Binder replacements at the interface with FliN

The target was the flagellar motor switch protein FliN from Alphaproteobacteria.

Target sequence: METEMQATPSNPLQNVPIEVTISVGRARPLVRDLLDLGENAVLPLDKRIDDPVDLFVGGRLIARGQLEQVEGSETGQLAVRLTEVVATGQHES

Starting minibinder: SNKEIDMGLEFKLRAGGISEEQIDAAAEQAEANLEEQAEANIEAAESEEEIIATFKLLRLMKKYNKKYTKFFKRLVRKAKKNQ

Predicted complex (target, then binder):
Amino acid sequence: METEMQATPSNPLQNVPIEVTISVGRARPLVRDLLDLGENAVLPLDKRIDDPVDLFVGGRLIARGQLEQVEGSETGQLAVRLTEVVATGQHES
Amino acid sequence: SNKEIDMGLEFKLRAGGISEEQIDAAAEQAEANLEEQAEANIEAAESEEEIIATFKLLRLMKKYNKKYTKFFKRLVRKAKKNQ
Repeated sequence: METEMQATPSNPLQNVPIEVTISVGRARPLVRDLLDLGENAVLPLDKRIDDPVDLFVGGRLIARGQLEQVEGSETGQLAVRLTEVVATGQHES
Repeated sequence: SNKEIDMGLEFKLRAGGISEEQIDAAAEQAEANLEEQAEANIEAAESEEEIIATFKLLRLMKKYNKKYTKFFKRLVRKAKKNQ
């Protein structure tokens, strides 16, 4: 009973078996701050673990999204639920 | 000095088929990528302080790699239903 579900994906990559680079965070500390770090110091990334990740293909940012498990019957699979698609024009549906 | 160094944690994953085995492979590649970033920083370094700082940053980023690897595996395992 999928009366609400229209299988109209807005992500053109959804059915293509491609390799994407998922960036989960960067750190850009000053050298002096690293030298002053103690054993218990914490260096934050620019993203938290539950923040949306950035997806790149060929070094270009193409989307952001939330990491999720794909609802499948048997195999556990990781997927990204897109929350933002980077495009030059209007979003197409 | 006031110089910055940076590293990013990146995973190369295939859309449509990310298993725990692929996560382990991506984690190994992510570690190698961090080491490549460290090597580039060391080659560009103008002081011993930059080299020491790069190794400290590399160690911290490796801890993040382990943390995200466990997180990705938990997401994959979440699909397991009670038998």

All structures and binding effects were predicted from modelled interfaces, not measured.

Round 1. The starting design, the first baseline, received M7W, A53W, K67W and A79S. Binder M7 had paired its backbone with target A27, while the helical A53, K67 and A79 had touched target V31/L34, I49 and Q69/G76, respectively. Together the replacements were predicted to impair binding severely. No reliable complex emerged, perhaps because three tryptophans crowded the interface, and the baseline stood.

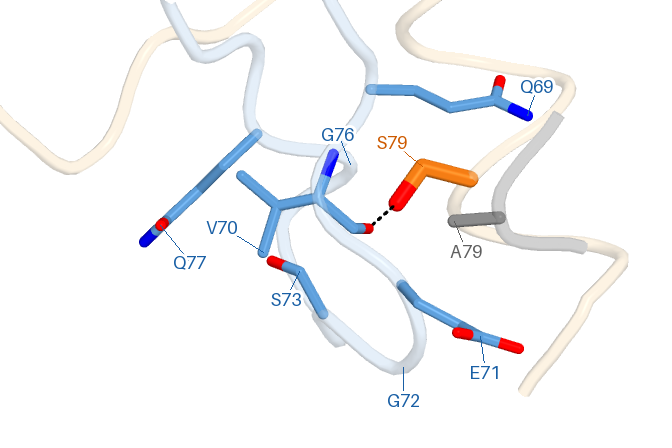
A79S near target Q69, V70, S73, G76 and Q77, with the old side chain gray, the new one orange and target residues blue. Throughout, dashed lines are the polar contacts of just the one model drawn; the text follows the consensus of the predictions, so the two can differ.

Round 2. K3F altered a binder loop residue whose backbone bonded to target V31, and E50W a helical residue that grazed the same valine. The variant was predicted to bind about as well. F3 kept the backbone bond and W50 leaned against V31, apparently to little benefit. Neither was retained.

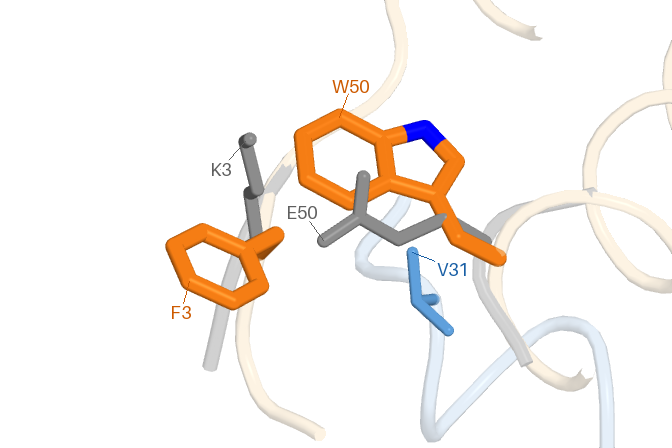
K3F and E50W beside target V31.

Round 3. F11E and I18E replaced two hydrophobic binder residues. F11, in the strand, had bonded to the backbone of target I22 and touched V24; I18, in the following loop, had bonded to and rested against target L78. By the model's reckoning, the variant was a far weaker binder. It had no dependable pose and was dropped. Burying carboxylates among nonpolar groups was probably too costly.

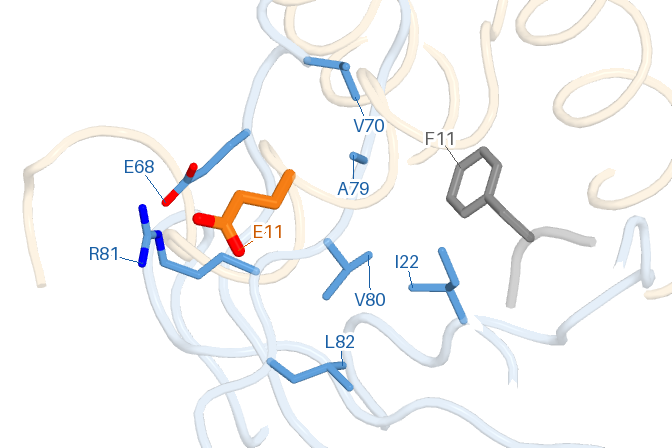
F11E, with the variant laid onto the earlier design's pose, near target I22, V80 and L82.

Round 4. G17P changed a loop glycine that skimmed target Q77, and A79S the helical alanine against target Q69 and G76. The variant performed better in prediction and became the baseline. Binder P17 met target Q77, while S79 touched V70 and G76 and hydrogen-bonded to the backbones of S73 and Q77. Proline may have stiffened the binder's loop, and serine offered a small polar anchor, but their shares were not separated.

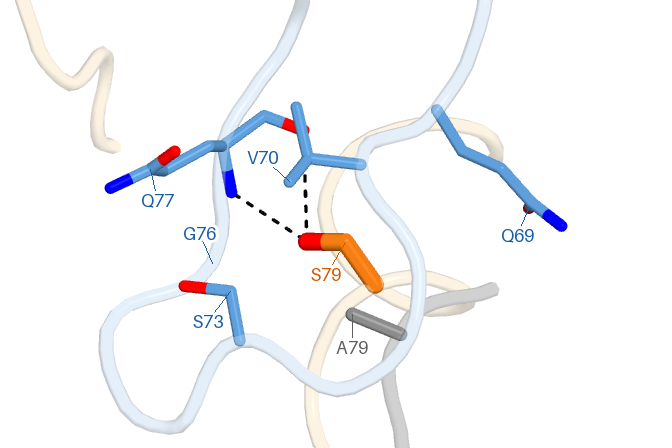
A79S among target Q69, V70, S73, G76 and Q77.

Round 5. L9F enlarged a strand residue that paired with the backbone of target V24 and G25 and lay against V24. The modelled complex was weaker. F9 preserved those interactions, but binder I5, E10 and F72 lost contact with target L34, S23 and L78, respectively, as other contacts formed. The ring may have displaced its neighbours, and leucine stayed.

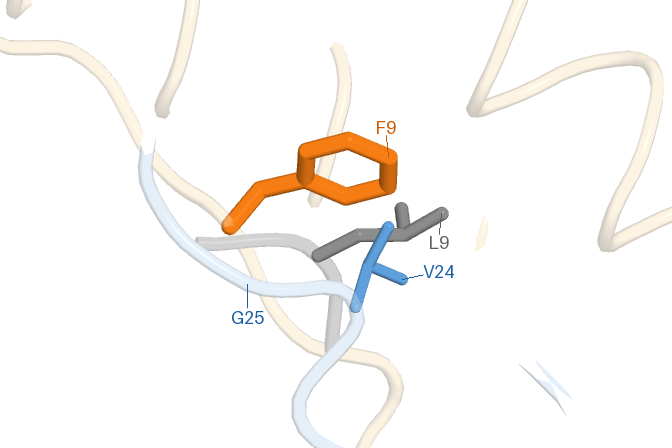
L9F beside target V24 and G25.

Round 6. E10G removed a strand side chain lying over target T21 and S23, and L57F enlarged a helical one touching target P29 and L34. The pair made essentially no difference to predicted binding. F57 additionally reached target A27 and L43, whereas G10 only brushed the target strand. A gain and a loss may have cancelled; the baseline was unchanged.

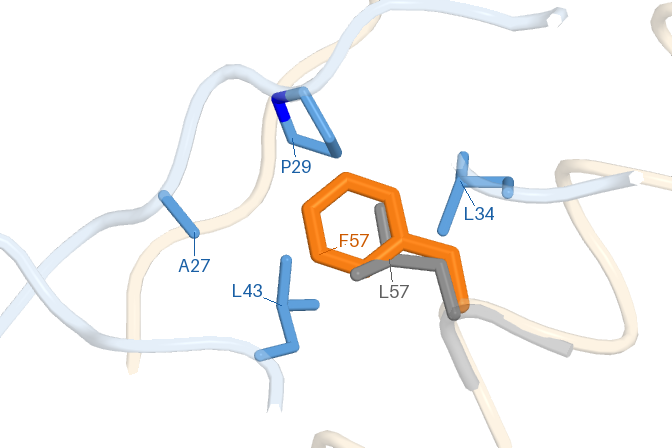
L57F among target A27, P29, L34 and L43.

Round 7. R14Q replaced a strand arginine resting against target P17. The variant was expected to bind about as well. Glutamine made only glancing contact with target P17, I18 and E19, suggesting that the arginine's charge and reach mattered little. It was not adopted.

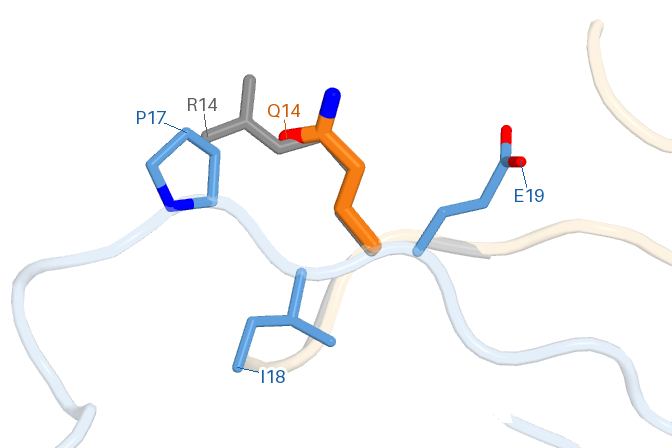
R14Q near target P17, I18 and E19.

Round 8. L75R put a charge on the binder helix where leucine had touched target L67 and L78. The model judged the variant a weaker binder. Arginine kept the L78 contact and made hydrogen bonds to Q69 and the backbone of L67, but these probably did not repay the loss of nonpolar packing against L67. Leucine remained.

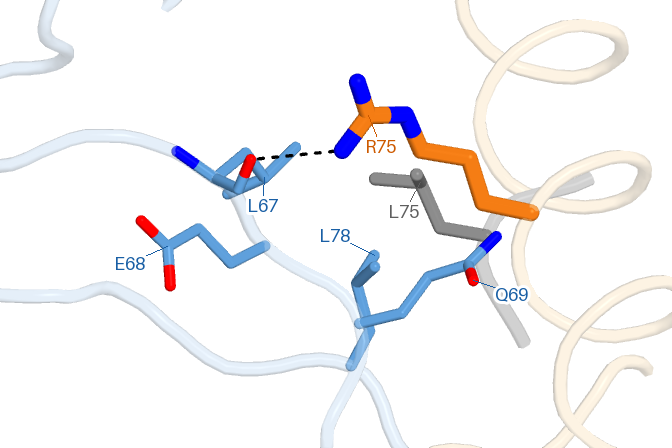
L75R beside target L67, E68, Q69 and L78.

Round 9. E4Q, L57F, Y64K and F71Y came together. In the binder's first loop, E4 had formed a salt bridge with target R28. Along the helix, L57 had touched target P29 and L34, Y64 had met L43 and L45, and F71 had met I49 and L67. The variant was predicted to outperform the baseline and succeeded it. Q4 bonded to the backbone of target R28 and touched L30, and F57 again spread to A27 and L43. K64 preserved the tyrosine's hydrogen bond to the L43 backbone, while Y71 kept I49. Fuller hydrophobic coverage by F57 was plausible as a cause, though no replacement was isolated.

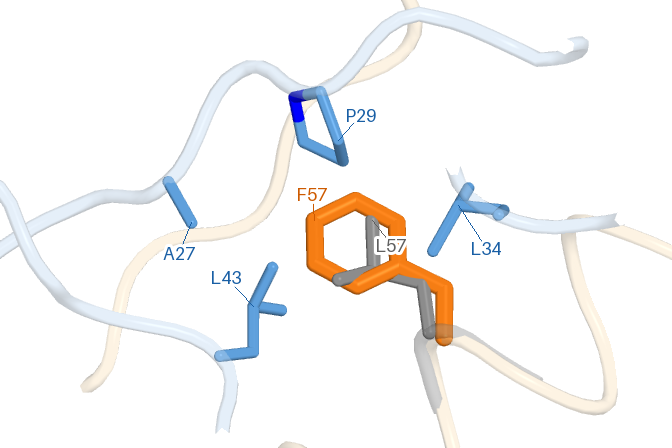
L57F against target A27, P29, L34 and L43.

Round 10. G8E added a side chain where the binder strand passed target G25 and R26, and Y68W enlarged a helical residue touching target V24, L45 and I49. With both introduced, the computed complex was weaker. E8 gained a salt bridge to target R26 and a hydrogen bond to S23; W68 reached V53 and L67 but left L45. The indole may have disturbed the fit, as binder L13 also lost target I22. Both were discarded.

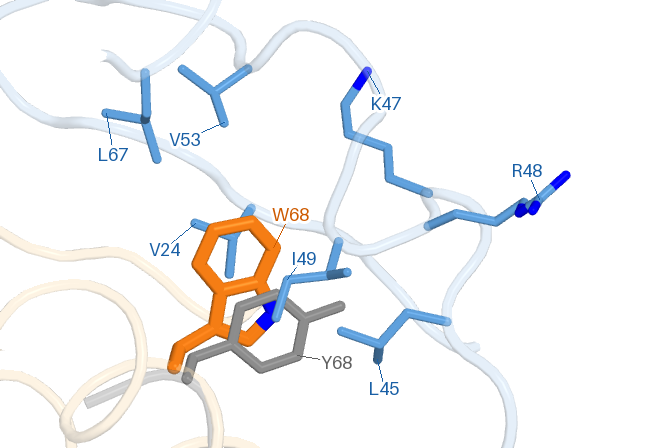
Y68W among target V24, L45, I49, V53 and L67.

Round 11. A15I enlarged a strand alanine that touched target I18 and paired with its backbone. The replacement was predicted to improve binding, and it entered the baseline. Binder I15 gave up that pairing and settled against target V20 and V80, apparently filling a hydrophobic space that alanine could not. The adjoining loop shifted, with binder G16 now bonding to the backbone of target L78, and binder I18 to that of G76.

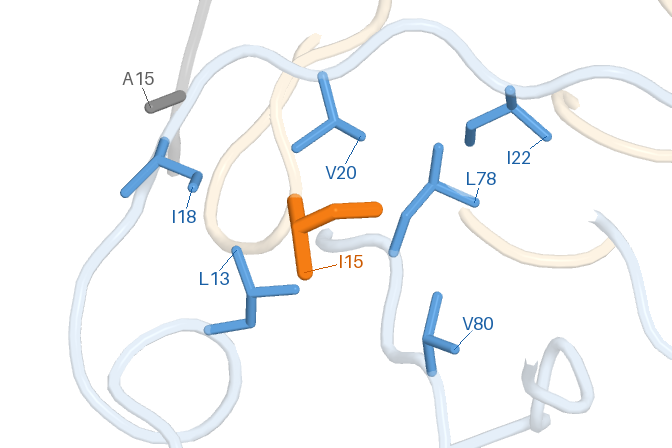
A15I, with the old binder laid onto the new pose, near target I18, V20, L78 and V80.

Round 12. L9H replaced the binder leucine lying against target V24. The variant was predicted to bind far worse and was set aside. The backbone pairing with target V24 and G25 survived, but binder K64 lost target L43 and L45. As with phenylalanine, a flat ring seemed to fit poorly, and histidine's polarity probably added to the cost.

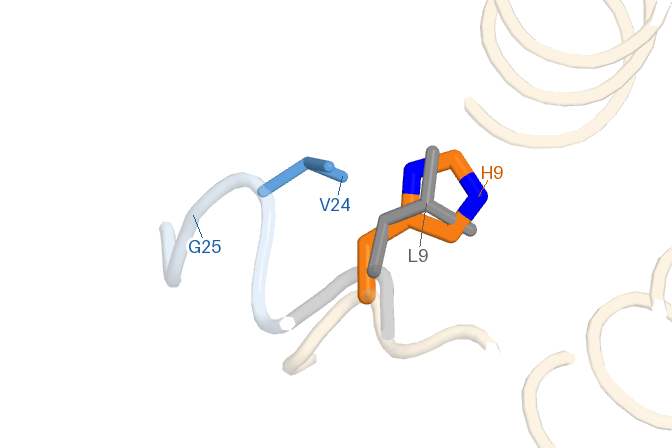
L9H beside target V24 and G25.

Round 13. P17G restored glycine in the binder loop, where proline now only skimmed target T75, G76 and Q77. By the model's reckoning, this was a weaker binder. Binder I15 lost target V80, and the loop's backbone bonds reverted to their earlier arrangement. Proline was kept; its value seemed to lie in shaping the loop more than in direct contact.

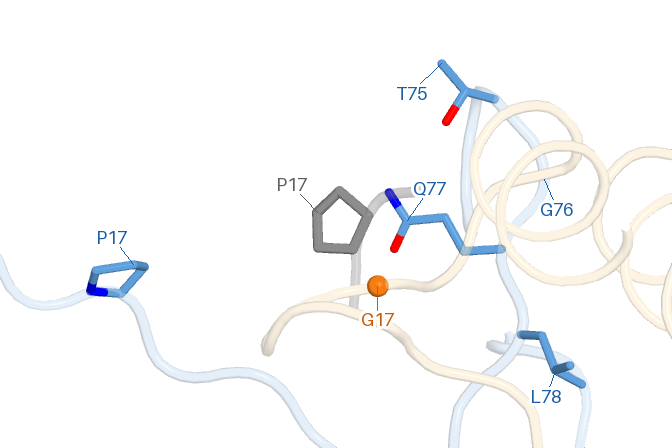
P17G near target T75, G76, Q77 and L78.

Round 14. L9M, A53K, L60F and S79T were combined. Binder L9 had touched target V24, A53 had faced V31, L34 and L35, L60 had met L43, and S79 had bonded to the G72, S73 and Q77 backbones. The variant performed far worse in prediction and was dropped. The first three positions kept their partners, but T79 lost its hydrogen bonds. Threonine's extra methyl may have dislodged this anchor, although burying K53 could also have been costly.

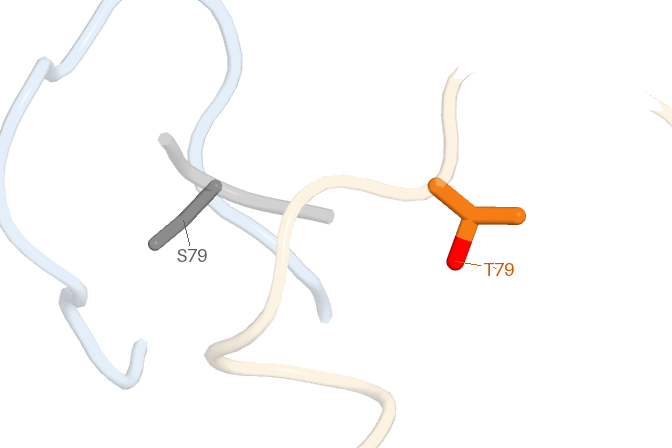
S79T, with the old binder laid onto the new pose and no target residue close enough to draw.

Round 15. K12I, R14W, G16L and M61F were tested together. Binder K12 had touched target E19, R14 had brushed the same region, G16 had bonded to the L78 backbone, and M61 had met L45. The predicted complex was much weaker. W14 reached target E19 and F61 added L43, but L16 traded its backbone bond for contact with I22, and binder I15 lost V80. The loop may have needed glycine's conformational freedom. None was kept.

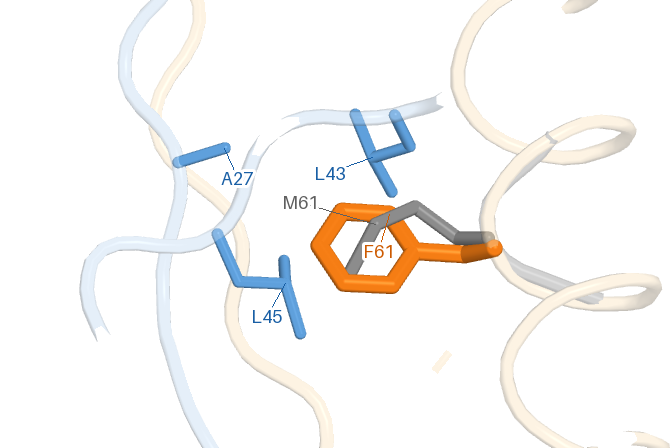
M61F near target A27, L43 and L45.

Round 16. The replacements were S1D, L13Y, E49M and K56Y. Binder S1 had grazed target R32, L13 had touched I22 and L78, E49 had rested on L35, and K56 had bonded to the L35 backbone. The set was predicted to impair binding greatly and was rejected. D1 made no lasting contact and M49 kept target L35, while Y13 lost L78 and Y56 exchanged the hydrogen bond for contact with L34. A bulky, polar tyrosine at 13 may have unsettled the hydrophobic patch.

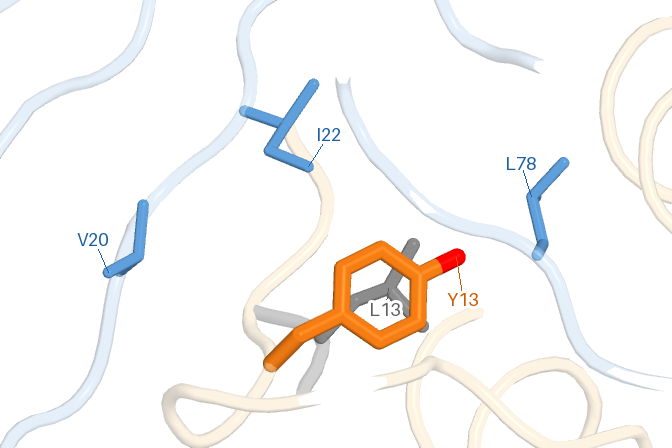
L13Y beside target V20, I22 and L78.

Round 17. M61Y and Y68D changed two helical residues that shared target L45, with Y68 also covering V24 and I49. The variant was expected to bind far worse. Y61 gained target L43 and a hydrogen bond to the A27 backbone, but D68 retained only I49. A short, charged side chain probably left the nonpolar surface poorly covered. The baseline stood.

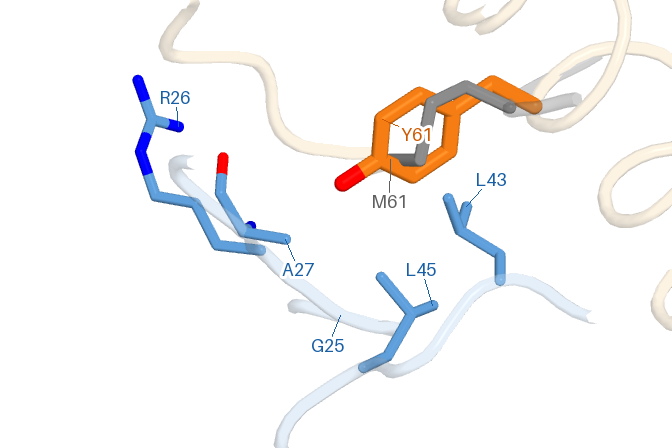
M61Y near target A27, L43 and L45.

Round 18. I5R, K12I, I18V and K80N were combined. Binder I5 had touched target V31 and L34, K12 had met E19, I18 had bonded to G76 and touched Q77 and L78, and K80 had lain against T75 and G76. The model rated the variant a weaker binder, and it was not kept. R5 and I12 preserved their contacts, but V18 held only target L78 and N80 had no steady partner. The shorter side chains may have loosened the grip on this target loop.

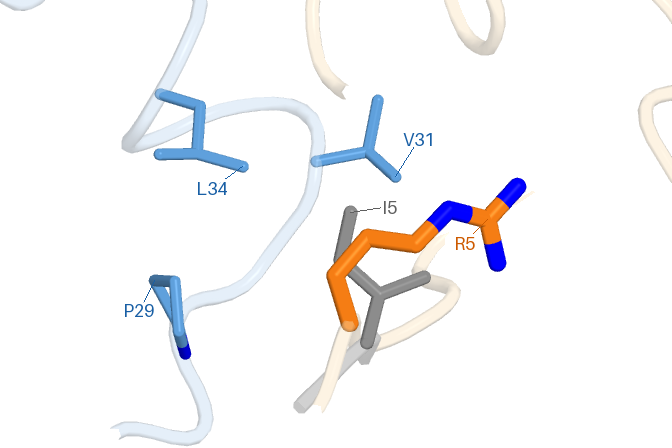
I5R beside target P29, V31 and L34.

The best design was the baseline from round 11, carrying E4Q, A15I, G17P, L57F, Y64K, F71Y and A79S. Its interface was modelled with confidence, and it was predicted to bind far better than the start.

Final sequence: SNKQIDMGLEFKLRIGPISEEQIDAAAEQAEANLEEQAEANIEAAESEEEIIATFKFLRLMKKKNKKYTKYFKRLVRKSKKNQ

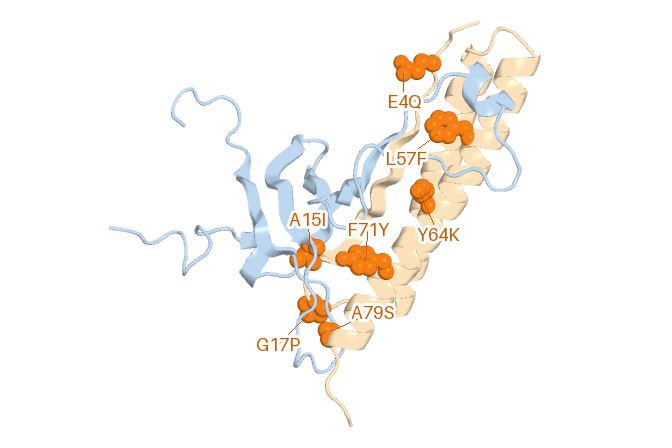
The final complex, with the target pale blue, the binder pale orange and side chains that differ from the start as orange spheres.

The predictions favored a binder strand paired with the backbone of target V20 to A27, with hydrophobic side chains at binder positions 9, 11, 13 and 15. Leucine suited 9, and isoleucine at 15 reached target V20 and V80. In the following loop they favored G16, P17 and I18, holding the backbone against target G76 and L78. The helix covered the target's nonpolar surface with F57, L60, M61, Y68 and L75, with small residues at 53 and 79, the latter a hydrogen-bonding serine. Much of this support came from combined replacements.

The predictions disfavored rings at binder position 9, glycine at 17 and arginine at 75 individually, and, within combinations, acids at 11, 18 or 68 and added bulk at 13, 16, 53 or 79. New hydrogen bonds and salt bridges did not appear to compensate for disturbed hydrophobic packing.